Side-chain changes in a minibinder against PhoB

The target is the phosphate regulon transcriptional regulatory protein PhoB from Eubacteriales, possibly a single domain of it: MWGNPSVNEYREFELKNVHIYCGSQSVEVSGNEIALTRLEYQFLVYLAEHENKAISREELLNEIWQIEYPIETRATDDTVKRLRKKLKEAQAQIQIETIRGFGFIIKKNKA

The starting design is an 89-residue helical minibinder: QNFIDQMYERYYRAARRLRGRKRRILERIFNNIMQSYREEIEQYEEELEAVRQQQQQQEEEEEEILSTITEVQRSYMDLLESAINRLLQ

Computed backbone of the complex, before any changes:
Amino acid sequence: MWGNPSVNEYREFELKNVHIYCGSQSVEVSGNEIALTRLEYQFLVYLAEHENKAISREELLNEIWQIEYPIETRATDDTVKRLRKKLKEAQAQIQIETIRGFGFIIKKNKA
Amino acid sequence: QNFIDQMYERYYRAARRLRGRKRRILERIFNNIMQSYREEIEQYEEELEAVRQQQQQQEEEEEEILSTITEVQRSYMDLLESAINRLLQ
């Protein structure tokens, strides 16, 4: 029951020890809120919504930066680097993995 | 303040070399870049002010935040440069 009440407006995602509250646009790791920029939050949420699906750098550029033009850039990589650091420092049990030459993924079933 | 001036200066310099559709594309991209930059840097600027006001004298914490600001600024300048390079070449 409690897993479904926020599907539309106030969605919540829980991936291992990471909890994402879409209503307040906040993220907790093991119950402790971590400080993400709005872009880092949006980046994390988008990957979490597509768990186990590789998301291209172009798709992220479009969805997060609203840039609908094909540009080769490391802006997504730079953001992921900062996001990874924050997640690691908080001891998050999820990982954002790089798919070389394509984009990024959050994998559901990693030990 | 100085970084924002550098971004606009780089943008205007490139925009003068573009015409028509490519100039409009760069304008749209630049506006989105600047919006994203403001949204991302605002939190770090707030963190920096809070550290300074607490009088906690955490020199290491302040240095790390300043380094992060520098990295963010570099990232957005690189993004702008990439867009310009794509549209000019």

The binder lays its second and third helices across a mixed surface of the target. At one end is a loop carrying Q66, I67 and Y69, just past W65. At the other, T37, L39 and E40 sit beside a charged helix bearing D78, K81, R82, K85 and K86. All structures and outcomes here are computed, and none has been checked at the bench. Each step is compared with the template, the best design up to that point.

The first step is N32Q+S82N. In the binder's second helix, N32 lies against target Q66 and hydrogen-bonds to its backbone, while S82, in the third, only grazes target I71, E72 and T73. The pair ranks level with the template and is not kept. Q32 retains the packing without the bond, and N82 finds the backbone of target E72, so loss and gain may cancel.

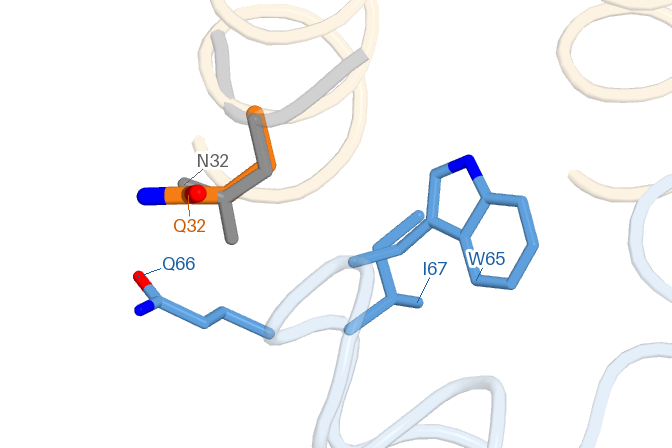
N32Q near target W65, Q66 and I67, with the old side chain gray, the new one orange and target residues blue. Dashes in these pictures mark polar contacts in a single prediction; the text goes by what most predictions agree on, which may be fewer bonds.

S36I+S82A changes that same serine and another that brushes target L39, I64 and W65. Predicted affinity is essentially unchanged. I36 settles against target L39 and W65, and A82 stays peripheral. The added nonpolar contact may be offset elsewhere, since binder Y76 loses its hydrogen bond to target W65 and binder I29 leaves target Y69.

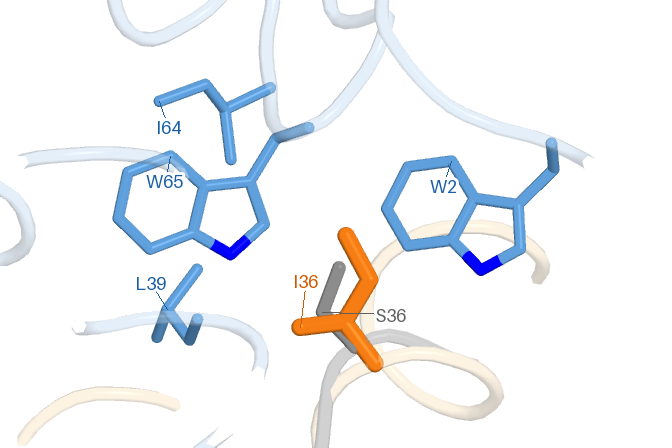
S36I with target W2, L39, I64 and W65.

S36E+E40T pairs the lightly engaged S36 with binder E40, which touches target T37 and L39 and forms a salt bridge with R82, but lies near the target's own E40. The variant scores about the same, and the template stays. The pose shifts: T40 merely rests on target R82, while E36 bonds to target T37 and the L39 backbone. E36 now neighbors target E40, so the likely repulsion has only moved.

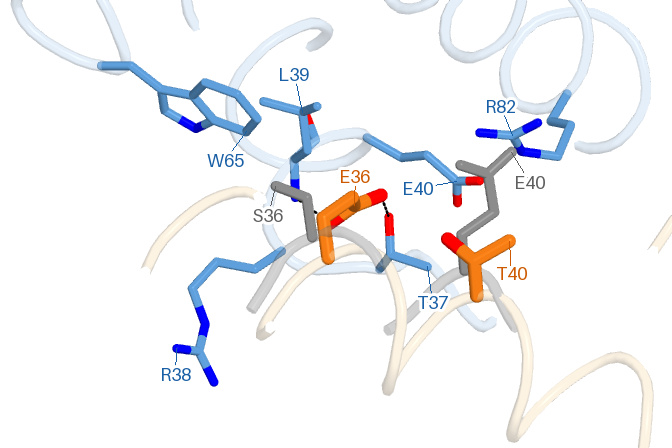
S36E+E40T, with the old binder laid onto the new pose, near target T37, R38, L39, E40, W65 and R82.

Y37F removes a hydroxyl from a second-helix residue that has no persistent contact with the target. It scores above the template and is carried forward. F37 makes no steady contact either, and binder E40 loses its packing against target L39, so the interface offers no explanation. Phenylalanine may suit the binder's own helical packing better.

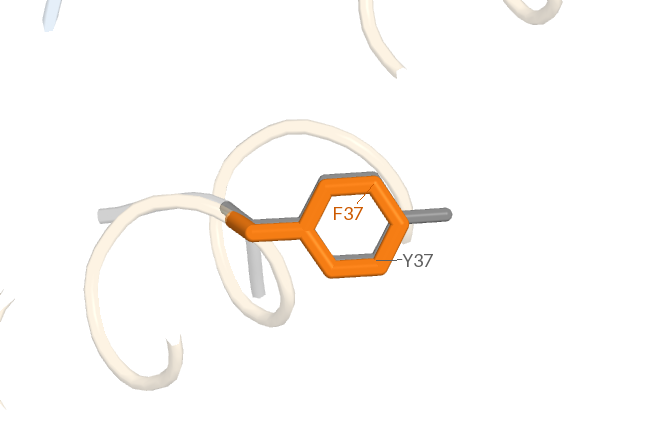
Y37F, with no target residue close enough to draw.

Near the binder's C-terminus, L87S replaces a leucine that rests on target Y69. This is predicted to destabilize the complex, and no reliable pose emerges. Because the substitution stands alone, the loss belongs to this position. A small polar serine presumably cannot cover the aromatic ring as leucine does.

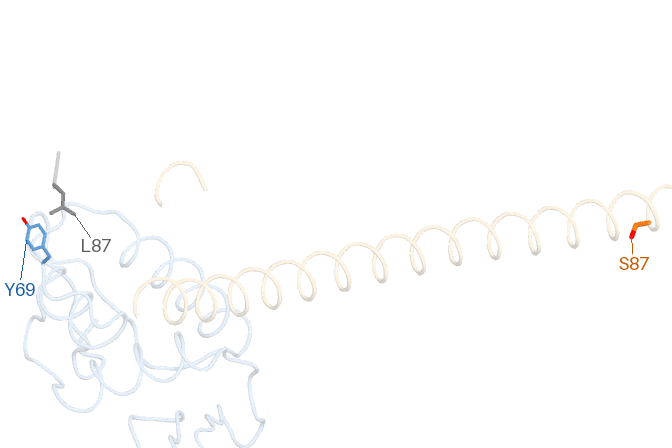
L87S, laid onto the earlier design's pose, beside target Y69.

R86E+L87I changes that leucine and its neighbor R86, which also lies on target Y69 and hydrogen-bonds to the P70 backbone. The ranking hardly moves, and the pair is set aside. Both new side chains still contact target Y69, although the backbone bond is gone. Covering the ring seems to matter more than the charge at position 86.

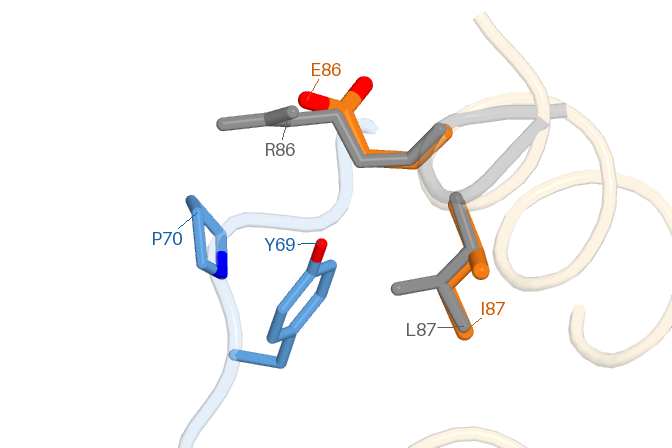
R86E+L87I with target Y69 and P70.

Next comes Q43T+S82Q. In the current template, binder Q43 touches target T37 and bonds to the R38 backbone, and binder S82 bonds to the backbone of target E72. Predicted affinity decreases. T43 still meets target T37, but both backbone bonds disappear, as does one from binder E40 to target T37. Together these losses could account for the decline.

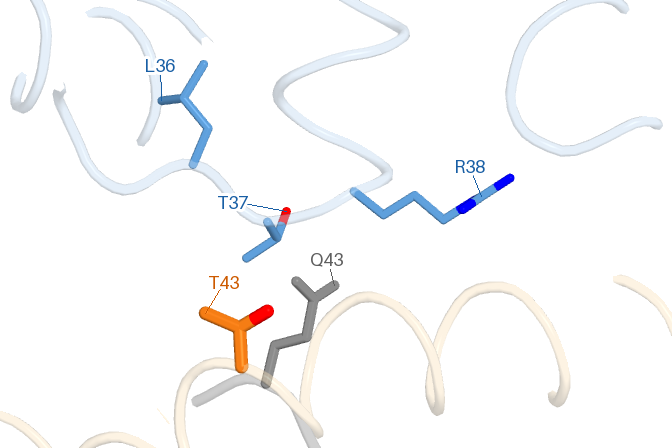
Q43T near target L36, T37 and R38.

N32G+S75N alters two hydrogen-bonding residues: N32 reaches the backbone of target Q66, and S75 sits against target D78 and bonds to it. The variant scores far below the template and cannot be placed with confidence. Glycine removes a side chain and tends to weaken a helix, while asparagine may crowd a spot that fits serine. Either could be responsible.

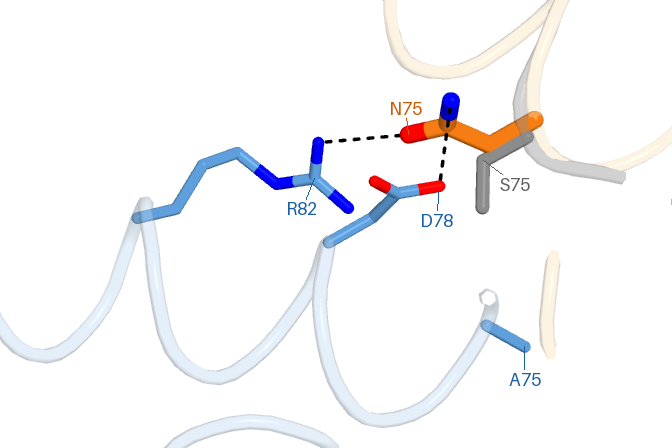
S75N with target A75, D78 and R82.

L79Y+R86W puts aromatic rings in place of L79, which nestles against target T73 and A75, and R86, the partner of target Y69 and P70. The pair is expected to hurt. With the pose uncertain, there are no new contacts to read, but both side chains are bulky, and tyrosine may not fit the space leucine occupies.

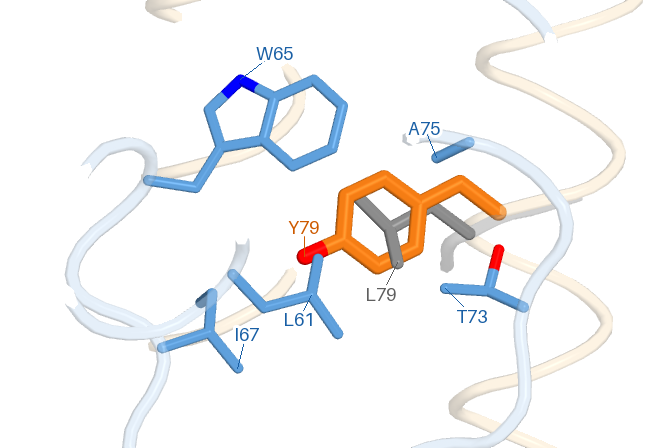
L79Y among target L61, W65, I67, T73 and A75.

Y44W+L79M changes the same leucine together with Y44, which leans on target T37 and hydrogen-bonds to target E40 and K86. It ranks lower, again without a dependable pose. Tryptophan lacks the hydroxyl that can both donate and accept a hydrogen bond, and flexible methionine may fill the leucine's space less well.

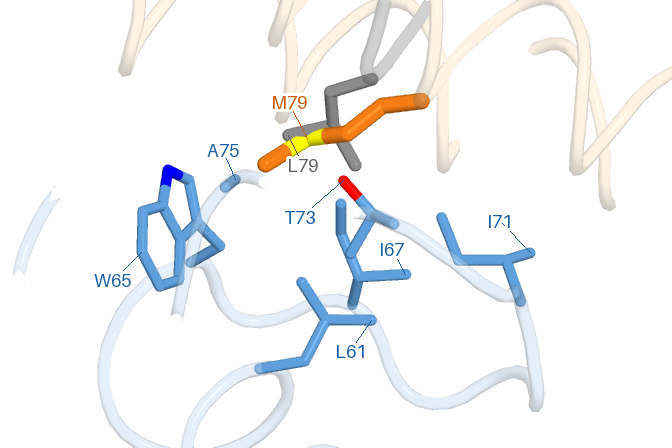
L79M among target L61, W65, I67, I71, T73 and A75.

E71A+L79A trims binder E71, in glancing contact with target K81, and takes most of the side chain from L79 beside target T73 and A75. Predicted affinity falls, and the binder's placement is unresolved. Alanine at 79 would probably leave a cavity. Three different replacements now point to a preference for leucine, though each came with a second substitution.

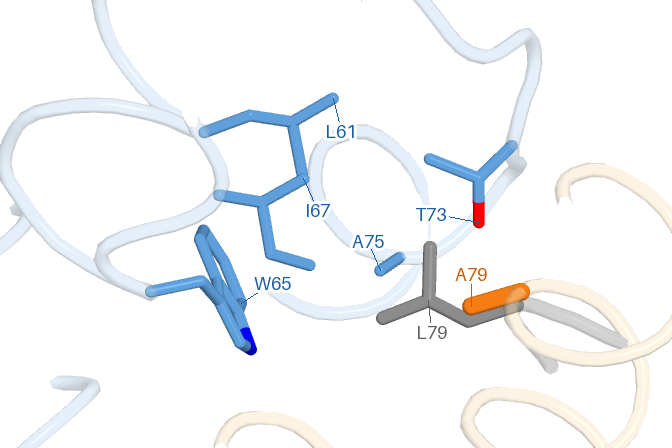
L79A with target L61, W65, I67, T73 and A75.

Y44Q+R86K replaces the tyrosine linking target E40 and K86, and the arginine lying on target Y69. The result scores below the template and yields no trustworthy pose. Glutamine is polar but lacks the ring and its reach. Since position 86 accepted even glutamate alongside L87I, I suspect Y44Q, although this pair cannot establish that.

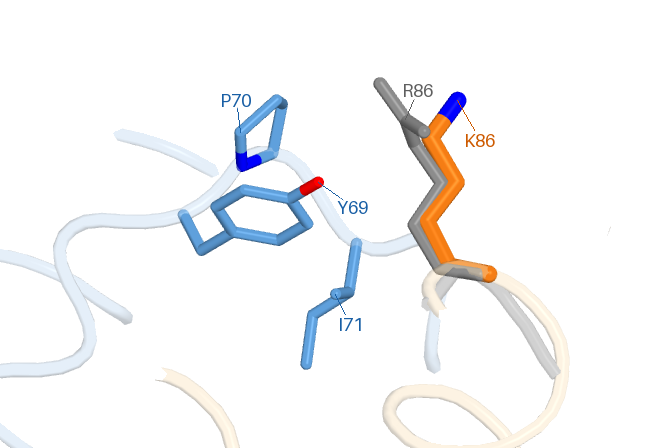
R86K near target Y69, P70 and I71.

Q43F+Y76F changes the glutamine beside target T37 and R38, and a third-helix tyrosine that packs against and hydrogen-bonds to target W65. The pair is predicted to stabilize the complex and becomes the template. F43 spreads over target A35, L36 and T37, while F76 meets target L39 as well as W65. Binder N32 also rearranges, bonding to the target's W65 backbone and to Q66. Broader nonpolar burial plausibly outweighs the hydrogen bonds given up, but neither phenylalanine can claim the gain alone.

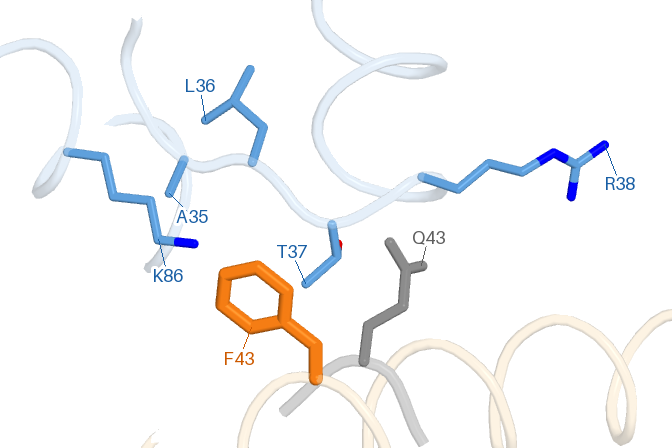
Q43F with target A35, L36, T37, R38 and K86.

D5E lengthens an acidic side chain in the binder's first helix, which has no stable contact with the target. Predicted affinity holds steady, and D5 stays. The glutamate is equally uninvolved and carries the same charge.

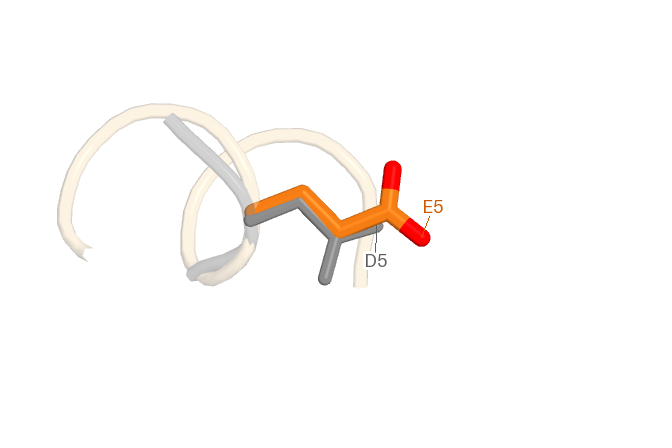
D5E, with no target residue within drawing range.

E40L+F43Q removes the binder's salt bridge to target R82 and returns the phenylalanine covering target A35, L36 and T37 to glutamine. This ranks lower than the template. L40 touches target T37 and R82, and Q43 touches T37 and bonds to K86, but binder Y44 loses its hold on target T37, E40 and K86. Any relief from separating the two glutamates apparently fails to repay these losses.

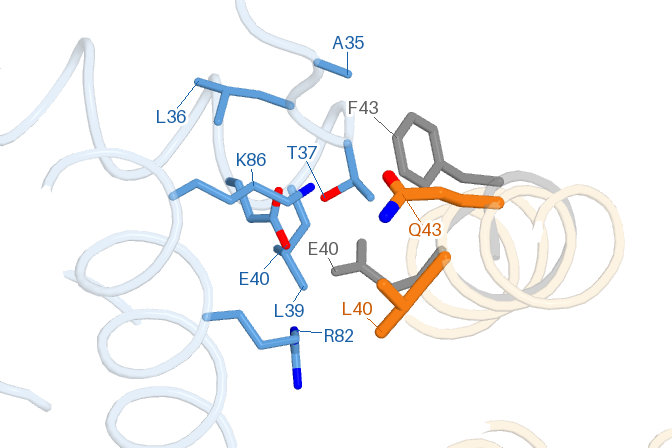
E40L+F43Q near target A35, L36, T37, L39, E40, R82 and K86.

F3M+Q53N alters positions in the binder's first and second helices, neither in steady contact with the target. It scores far above the template and replaces it. The new residues remain off the interface. Elsewhere, binder Y44 and V72 gain packing against target K86 and R82, respectively, while binder L79 loses target I67. These small shifts hardly explain so large a gain, which may arise indirectly through the binder's fold.

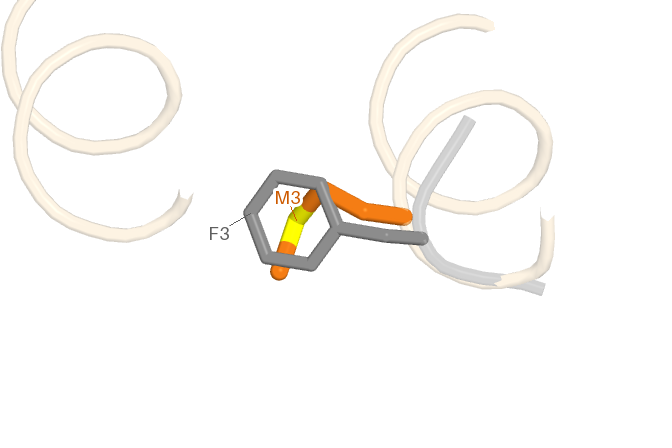
F3M, with no target residue near enough to show.

S36V+A83L enlarges two small residues. S36 now rests on and bonds to target W65, and the backbone of A83 bonds to target Y69. Predicted affinity decreases. V36 contacts target L39 and W65, and L83 reaches target I71, but both hydrogen bonds vanish and binder R28 and I29 lose target Q66 and Y69. Isoleucine was tolerated at 36 in an earlier template, so crowding at 83 is the likelier cause.

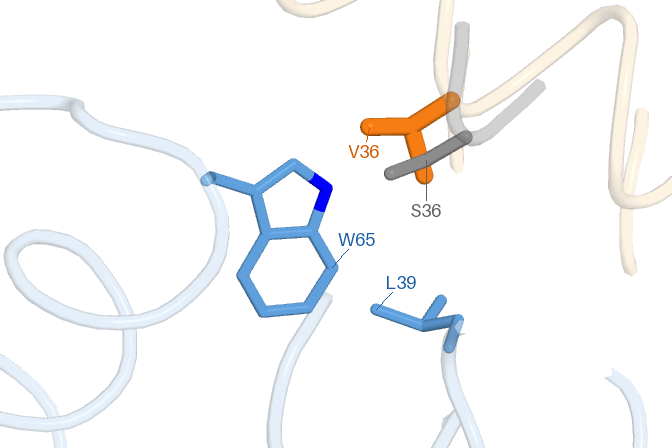
S36V beside target L39 and W65.

A83R+L87E introduces charges at two binder positions that engage target Y69, one through its backbone and one through its side chain. The pair is predicted to destabilize the complex severely. R83 lies against target I67, E87 makes no lasting contact, and binder I29 also leaves target Y69. The ring loses much of its nonpolar cover, echoing L87S.

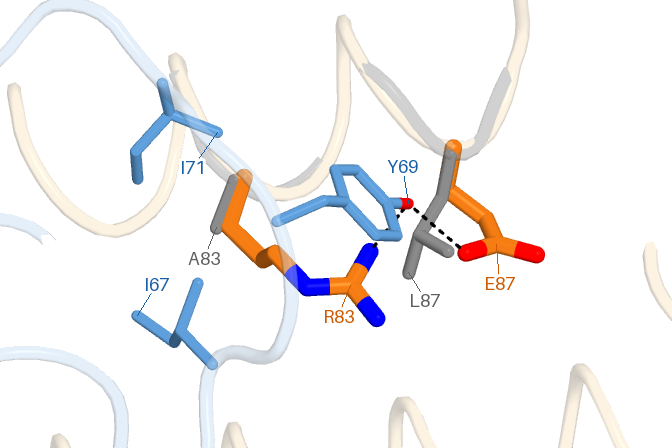
A83R+L87E with target I67, Y69 and I71.

Y44R+F76Y replaces the tyrosine now packed against target T37, R82 and K86 and bonded to E40 and K86, and restores a hydroxyl to the ring touching target L39 and W65. It ranks far lower. R44 forms a salt bridge with target E40 but sits close to target R82 and K86, where repulsion probably outweighs it. Y76 keeps target W65 and loses L39, which may add to the cost.

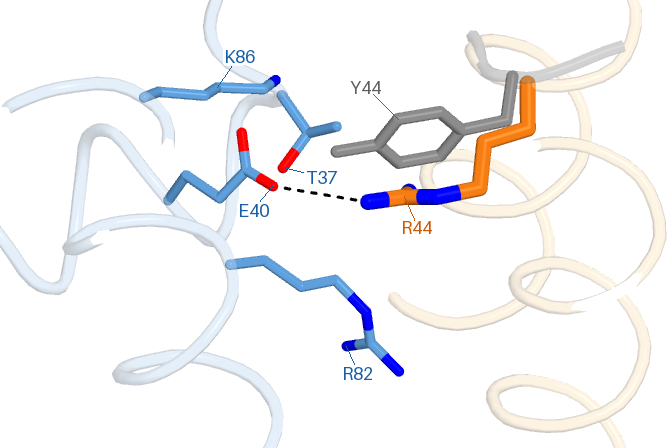
Y44R among target T37, E40, R82 and K86.

The best design carries F3M+Y37F+Q43F+Q53N+Y76F and ranks far above the start, with a confidently predicted interface: QNMIDQMYERYYRAARRLRGRKRRILERIFNNIMQSFREEIEFYEEELEAVRNQQQQQEEEEEEILSTITEVQRSFMDLLESAINRLLQ

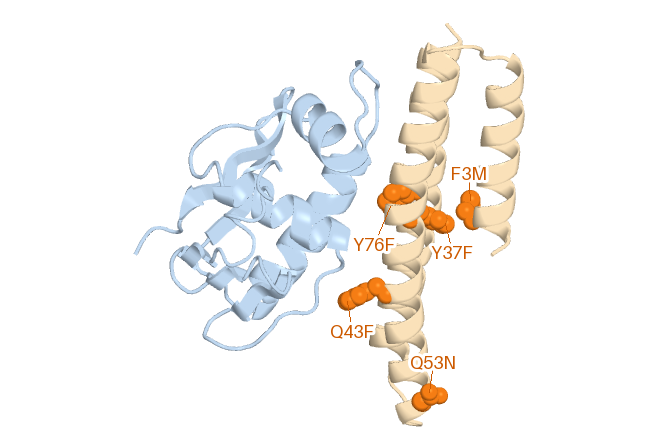
The whole final complex, with the target pale blue, the binder pale orange and side chains that differ from the start as orange spheres.

Against this target, the predictions favor nonpolar cover for W65 and the loop that follows it. Binder I33, F76 and L79 gather around target W65, while I29 and L87 cover target Y69. Leucine looks best at 79, position 87 prefers leucine or isoleucine, and 83 is best kept small. Phenylalanine at 43, adopted together with F76, suits the target's A35 to T37 stretch.

The charged part of the site favors precisely placed polar groups: tyrosine at binder 44 between target E40 and K86, serine at 75 against target D78, and glutamates at 40, 64 and 71 opposite target R82, K85 and K81. The models disfavor a positive charge at 44, a small polar or acidic residue at 87, and glycine at 32 combined with asparagine at 75. Positions away from the target also deserve attention, since substitutions there gave the largest predicted gain.